# Reading a minibinder's interface with a response regulator

The starting design is an 86-residue helical minibinder that rests mainly its first and third helices on a two-component system response regulator from the Parcubacteria group.

The target sequence, possibly one domain of the protein: MKVLVIDEDKFVINIYESEFHQQNIEVVAAFDGDDGWEKVKAEKPDLIIMELILFKINGFDLIKKIKNDKKLKNIPIVVCSSLNQQDDIDESMKLGALKYFSKQTYSLKQVTKEVLDILISLM

The starting binder: NNSPDNLMTQAEMQELNRLMSELMRHPDDPEVRKDFRAFLQKHLPKIEESVKRMEAAGDISANRQLLSKALKWFPQLEEELRKAAQ

A model of the two together, with the target as the first chain:
């Protein structure tokens, strides 16, 4: 199984790589919205974890682009963001995100555990 | 009161979160962009020092991530701020 992680923060990427590697899940990293868009197309991941604060294409626009694409729209999108406003949650879910985790309340290890449960449900 | 004058306070972090949220949801709104630029201009030394200390401590908190993301916008924002200040 393959997870695309879209986040500009290298420490976030390193944590997800370590956590998912222990579970034999491949991580593809993208470091901005343009990179994320190219890699979702090239890699066709089983699930996307994305930040909303992305350079080039921001996370809201990236969710919209993915969910408007006939070949990509069925890929689950999990938002994991430093932003914690209710409007960010509401807009993400409206655009088609499967789940929203605020980094203010969820650790990256907790998010990894939730994502593993989703991936198992897809098998 | 454990926030030195050269570091971001809790209130400043809350405002940064709000401003970045508005920018992400309304990226082309000139008032949203103006408010974010003004905040970065005012607080840049405190943002830089806060990130420096938090990274040295291995801090992976949401607030450290937010500060690091704000700093990554600065080079592009500096050029835009110079044009917008005309």
């Amino acid at each position: 199984m393959k997870v695309l992680v879209i986040d500009e923060d290298k420490f976030v990427i390193n944590i997800y790589e370590s956590e998912f590697h222990q579970q034999n899940i491949e991580v593809v990293a993208a470091f901005d919205g343009d990179d994320g868009w190219e890699k979702v197309k090239a890699e066709k991941p089983d699930l996307i974890i994305m930040e909303l604060i992305l350079f080039k294409i921001n996370g809201f626009d990236l969710i919209k682009k993915i969910k408007n694409d006939k070949k990509l729209k069925n890929i689950p999108i999990v938002v994991c963001s430093s932003l914690n406003q209710q409007d960010d949650i509401d807009e993400s879910m409206k655009l088609g995100a499967l789940k929203y985790f605020s980094k203010q309340t969820y650790s990256l290890k907790q998010v990894t555990k939730e994502v593993l449960d989703i991936l198992i449900s897809l098998m | 009161n454990n926030s030195p004058d050269n570091l971001m306070t809790q209130a400043e972090m809350q405002e940064l979160n709000r401003l970045m949220s508005e920018l992400m949801r309304h990226p082309d709104d000139p008032e949203v962009r103006k408010d974010f630029r003004a905040f970065l201009q005012k607080h840049l030394p405190k943002i830089e020092e806060s990130v420096k200390r938090m990274e040295a401590a291995g801090d992976i908190s949401a607030n450290r991530q937010l500060l690091s993301k704000a700093l990554k916008w600065f080079p592009q924002l500096e050029e835009e701020l110079r044009k917008a200040a005309q």

All structures here are computed, and the effect of each mutation is inferred from them, not measured.

On helix 1, binder Asn17 hydrogen-bonds to the target's Ser82–Gln85 loop, Met20 and Met24 lie against target Ile53, and Arg25 pairs with target Asp87 and Asp88. On helix 3, binder Ala62, Asn63 and Gln65 meet target Lys103 and Gln104, while Arg64 and Lys69 face acidic side chains. Each variant is made from, and compared with, the best design so far, called the reference.

## 1. A62D/K72L

Does predicted binding drop with A62D/K72L? Yes, it drops. Binder Asp62 keeps alanine's neighbours and adds a hydrogen bond to target Ser82. Leu72 rests on target Phe55, where lysine only grazed Glu8. However, binder Asn17 and Asn63 lose hydrogen bonds to target Asn84 and Gln104 respectively, which may outweigh the gains.

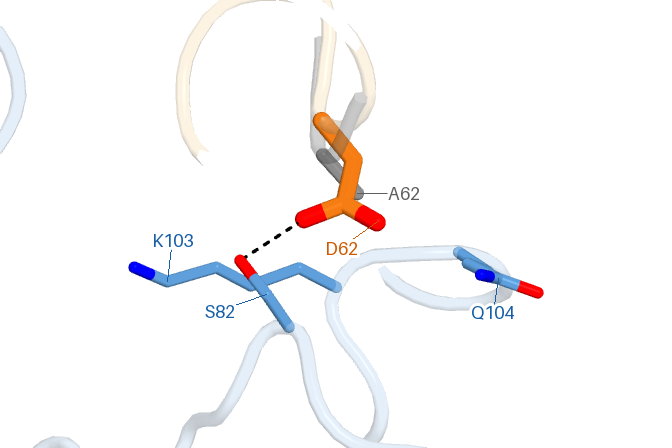
A62D beside target Ser82, Lys103 and Gln104, with the old side chain gray, the new one orange and target residues blue. Each close-up shows one of several predicted models, with close polar atoms joined by dashes; some don't hold up in repeat predictions, and the text doesn't count them.

## 2. N17R/L66F

If N17R/L66F were the only difference, would modelled binding stay the same? No, it would decrease. Binder Arg17 keeps the hydrogen bond to target Ser82's backbone and reaches Gln104, but gives up Asn84 and Gln85. Phe66 adds contact with target Ile53. Either mutation could be responsible.

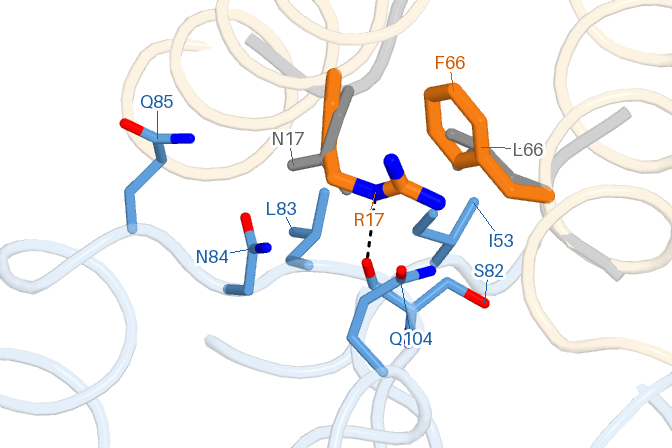
N17R/L66F with target Ile53, Ser82 to Gln85, and Gln104.

## 3. N17Q/R25N

What affinity change is expected for N17Q/R25N? A large decrease. Binder Gln17 reproduces asparagine's contacts. Asn25 still touches target Phe60 and hydrogen-bonds to Asp88, but arginine's salt bridges are gone, as is the one from binder Lys69 to target Glu51. Suspicion falls on position 25, without proof.

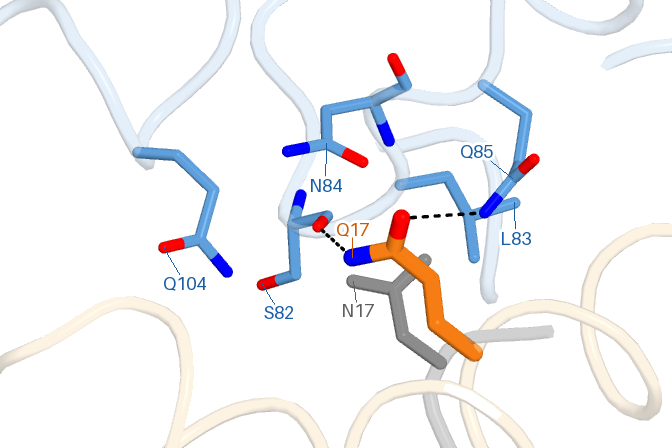
N17Q with target Ser82 to Gln85 and Gln104.

## 4. N17A

Does N17A outperform the reference in predicted binding? No, it underperforms. Alanine only brushes target Leu83 and has no amide to hydrogen-bond with the surrounding loop. This lone mutation suggests that binder Asn17 does useful work there.

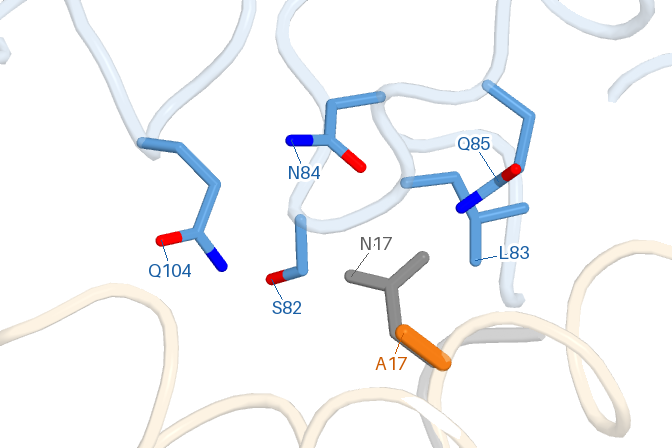
N17A with target Ser82 to Gln85 and Gln104.

## 5. A62I/L66T

Would A62I/L66T be expected to bind better or worse? Far worse. Binder Ile62 gains contact with target Ser82, while the shorter Thr66 nearly leaves it. Binder Asn17 also loses its hydrogen bonds to target Asn84 and Gln85, so reshaping helix 3 may unsettle helix 1.

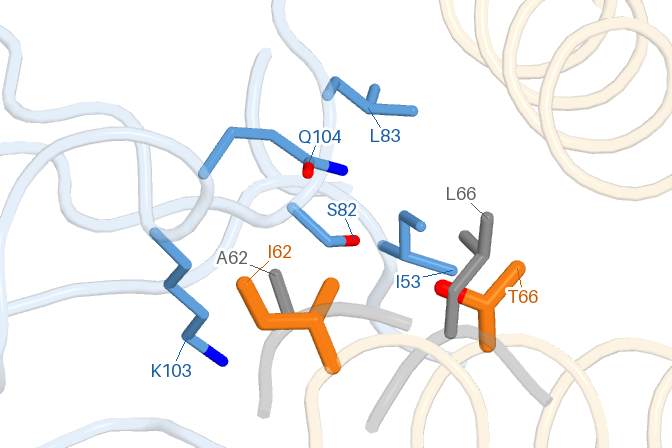
A62I/L66T with target Ile53, Ser82, Leu83, Lys103 and Gln104.

## 6. S21K

After S21K, does the modelled binder attach better? No, less well. Binder Lys21 turns serine's hydrogen bond with target Asp88 into a salt bridge and hydrogen-bonds to Gln85. Yet binder Asn17 loses its hold on the backbone of target Ser82 and Asn84. The longer side chain may gain its charge pair at a neighbour's expense.

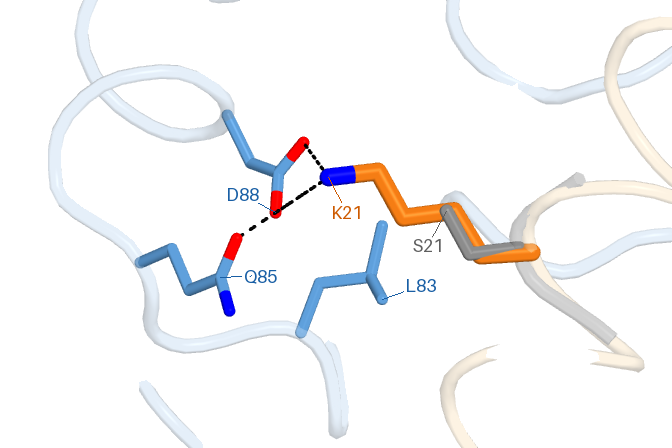
S21K with target Leu83, Gln85 and Asp88, the old binder laid onto the new pose.

## 7. R25E/K69R

Does predicted binding fall with R25E/K69R? Yes, steeply. Binder Glu25 replaces arginine's salt bridges with a negative charge beside target Asp88. Arg69 trades target Asp7 and Glu51 for Glu8 and the Ile53 backbone. Repulsion at position 25 is a plausible cause, though the pair cannot be separated.

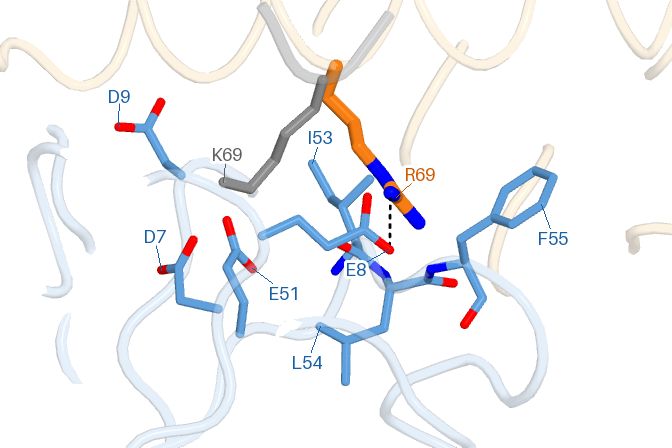
K69R with target Asp7 to Asp9, Glu51 and Ile53 to Phe55.

## 8. R18K/I60L

With R18K/I60L, would computed binding remain the same? Yes, roughly. Binder position 18 only skims target Gln85 with either side chain, and loop position 60 shifts from target Ile15 to Phe11. Binder Lys69 loses its salt bridge to target Glu51 at no evident cost.

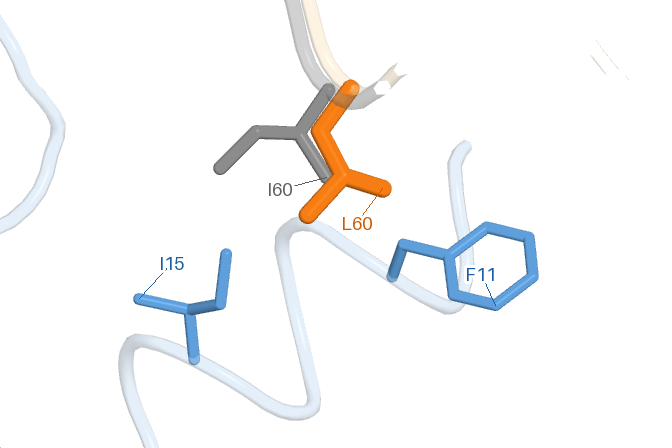
I60L with target Phe11 and Ile15.

## 9. M24F

What does M24F do to expected affinity? Nothing to speak of. Binder Phe24 keeps methionine's contacts with target Ile53 and Phe60, along with the backbone hydrogen bond to Asn58, while its side chain exchanges Leu83 for Asn58. This greasy patch seems to accept either large hydrophobic residue.

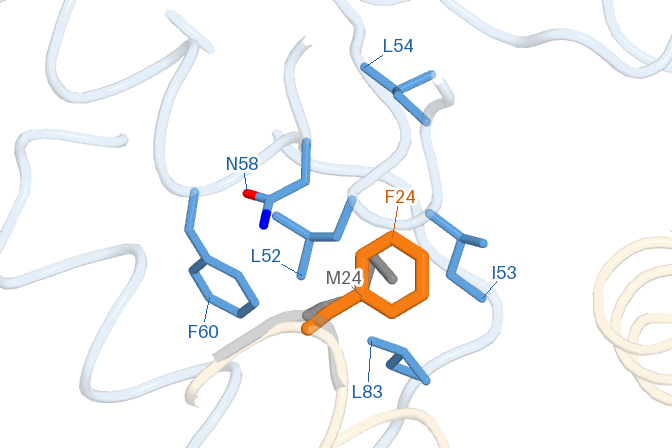
M24F with target Leu52 to Leu54, Asn58, Phe60 and Leu83.

## 10. R18V/Q65H

Is R18V/Q65H predicted to outperform the reference? No, it falls behind. Binder Val18 stays peripheral. His65 hydrogen-bonds to target Asp9 and Glu51, abandoning glutamine's contacts with Val12 and Lys103, and binder Lys69 parts from Glu51. Position 65 is the likelier cause, although it is not tested alone.

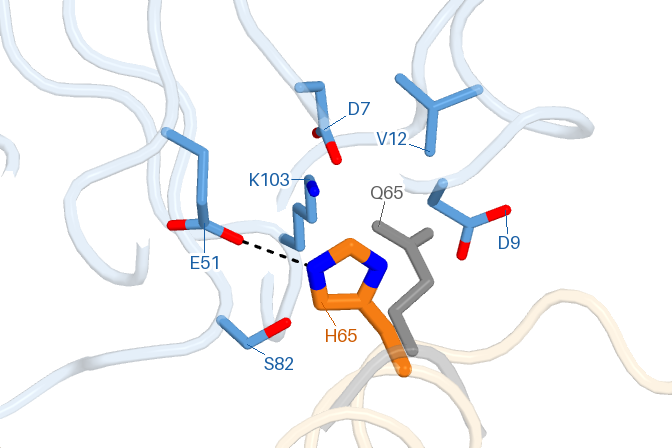
Q65H with target Asp7, Asp9, Val12, Glu51, Ser82 and Lys103.

## 11. E55K

Would E55K bind better or worse in the model? Neither; about the same. Binder position 55, on helix 2, has no lasting contact with the target before or after, which probably explains why reversing its charge matters so little.

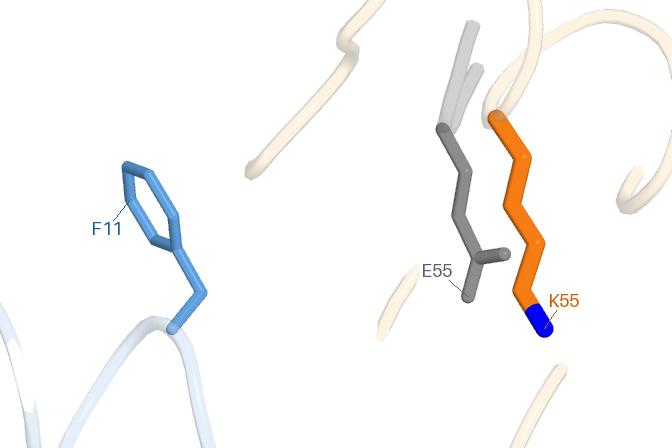
E55K with target Phe11.

## 12. R25H

Is the binder expected to attach better after R25H? No, about as before. Binder His25 lacks arginine's salt bridges but still lies against target Phe60 and Asp87, hydrogen-bonds to Asp88 and reaches Glu91. Broad packing plus a hydrogen bond may therefore suffice. Asn25 offered that bond with less packing.

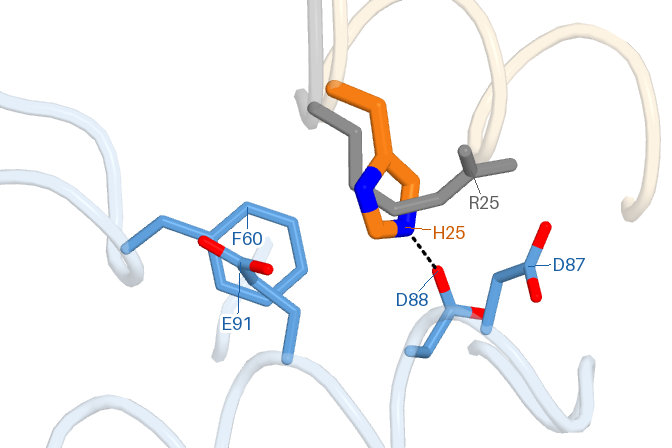
R25H with target Phe60, Asp87, Asp88 and Glu91.

## 13. R18V/L66R

Does R18V/L66R lower predicted binding? Yes, it does. Binder Val18 again scarcely meets the target. Arg66 keeps leucine's contact with target Ser82 and adds a hydrogen bond to its backbone, while binder Asn17 loses its bonds to that backbone and Asn84's. The two may compete for the loop, though Val18 could also contribute.

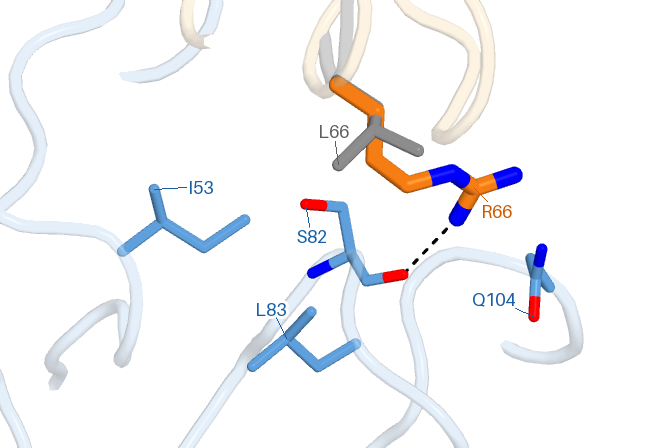
L66R with target Ile53, Ser82, Leu83 and Gln104.

## 14. S21N/R25M

Would modelled binding hold steady with S21N/R25M? No, it would fall sharply. The variant cannot be placed reliably on the target, so its contacts are unknown. Both original binder residues engaged target Asp88, and methionine cannot supply arginine's polar bonds, but that explanation is conjecture.

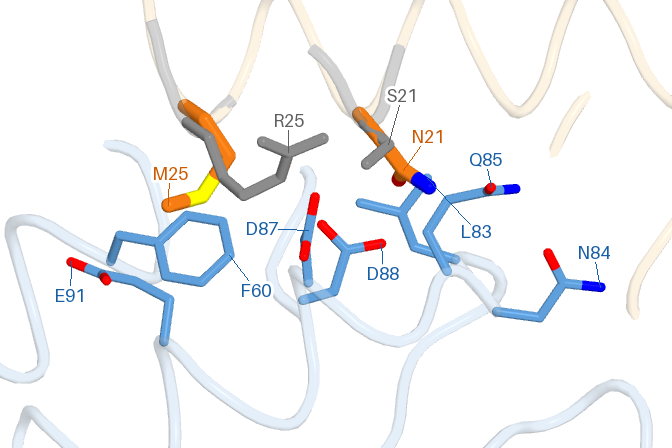
S21N/R25M laid onto the earlier design's pose, with target Phe60, Leu83 to Gln85, Asp87, Asp88 and Glu91.

## 15. N17Y/K69E

What affinity change is expected from N17Y/K69E? Hardly any. Binder Tyr17 replaces asparagine's hydrogen bonds with packing against target Ser82 and Gln104. Glu69 loses lysine's salt bridges and sits near the like charge of target Glu8. New contacts, such as binder Gln65 bonding to target Asp7, might compensate, but the contacts do not really explain this result.

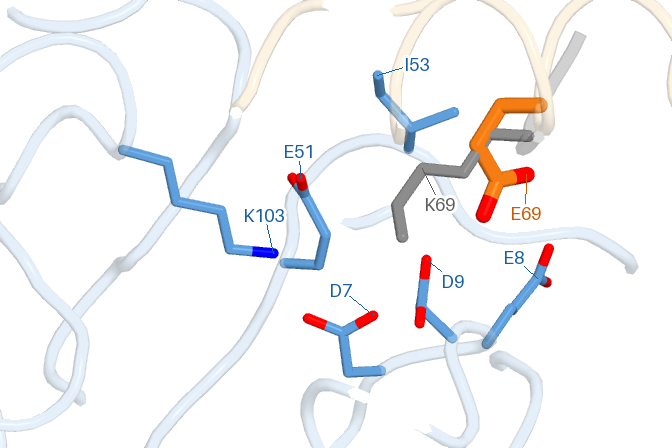
K69E with target Asp7 to Asp9, Glu51, Ile53 and Lys103.

## 16. I60P/W73R

Does I60P/W73R outperform the reference in predicted binding? Yes, and it becomes the new reference. Binder Pro60 drops isoleucine's contact with target Ile15. Arg73 retains tryptophan's contact with target Phe55 and adds packing on Ile53, a salt bridge to Glu8 and a hydrogen bond to the Leu54 backbone. Arginine's long stem and charged tip seem suited to this mixed surface, though proline could also help by stiffening the binder's loop.

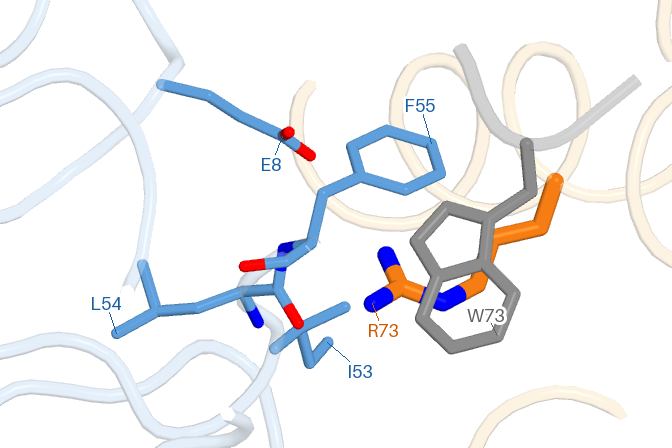
W73R with target Glu8, Ile53, Leu54 and Phe55.

## 17. K69L

Would K69L be expected to bind better or worse than the new reference? Worse. Binder Leu69 keeps contact with target Ile53 but loses the salt bridges to Asp7 and Glu51. A wholly nonpolar side chain probably leaves this acidic pocket short of partners.

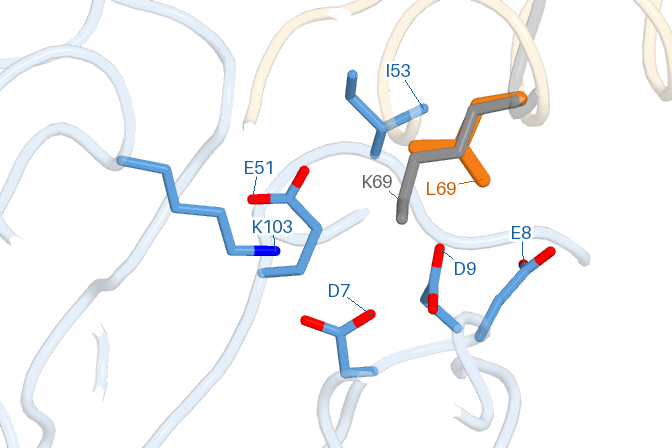
K69L with target Asp7 to Asp9, Glu51, Ile53 and Lys103.

## 18. K69N

After K69N, does the modelled binder attach better? Yes, and the mutation is kept. Binder Asn69 gives up the same salt bridges, but hydrogen-bonds to target Glu8 and the Ile53 backbone and lies against Ile53 and Phe55. It also removes a positive charge near target Lys103, while binder Lys72 gains a salt bridge to Glu8. Leucine removed that charge too, so the new polar bonds are the likelier advantage.

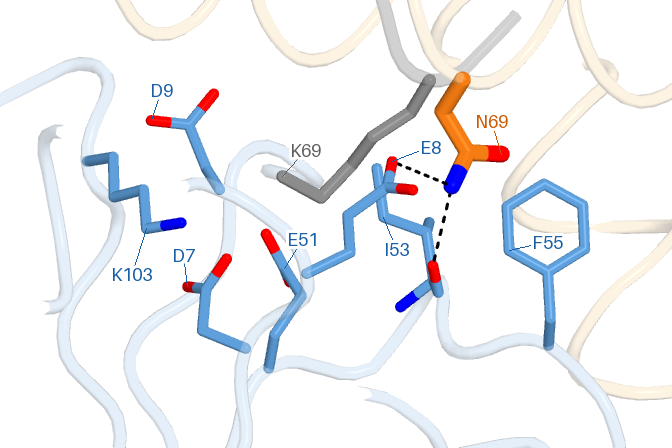
K69N with target Asp7 to Asp9, Glu51, Ile53, Phe55 and Lys103.

## What this target wants from a binder

The best design carries I60P/K69N/W73R and is predicted to bind better than the start, with a confidently modelled interface.

Its sequence: NNSPDNLMTQAEMQELNRLMSELMRHPDDPEVRKDFRAFLQKHLPKIEESVKRMEAAGDPSANRQLLSNALKRFPQLEEELRKAAQ

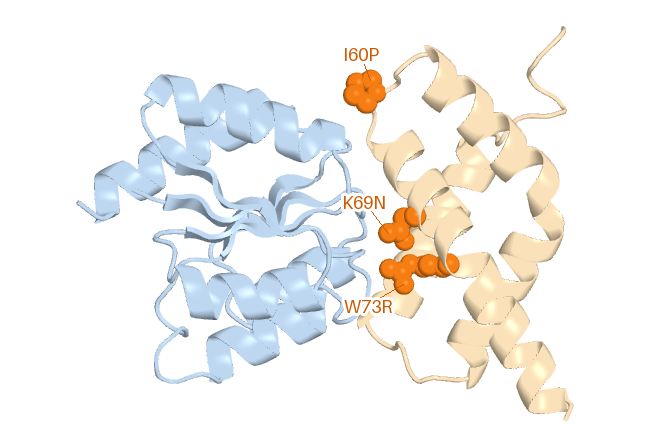
The final complex, with the target pale blue, the binder pale orange and side chains that differ from the start as orange spheres.

On binder helix 1, the predictions favor Asn17 against the target's Ser82–Gln85 loop, although tyrosine is tolerated alongside K69E. They favor a small serine over lysine at 21, and methionine or phenylalanine at 24 against target Ile53 and Phe60. Position 25 suits arginine or histidine, which both pack broadly and bond to target Asp88. Asparagine, glutamate and methionine there appear only in double mutants, all predicted to be far worse.

On binder helix 3, the predictions favor a neutral, polar asparagine at 69 over lysine or leucine, and arginine at 73, tested only with Pro60. With Lys72, these residues cover target Glu8 and Ile53 to Phe55. Ala62, Gln65 and Leu66 are safest left alone, though the evidence comes from paired mutations. Binder positions 18, 55 and 60 appear to carry little of the interface.

The main things to avoid in the binder are a negative charge facing target Asp88, a purely greasy residue at 69, and new contacts that cost Asn17 its hydrogen bonds.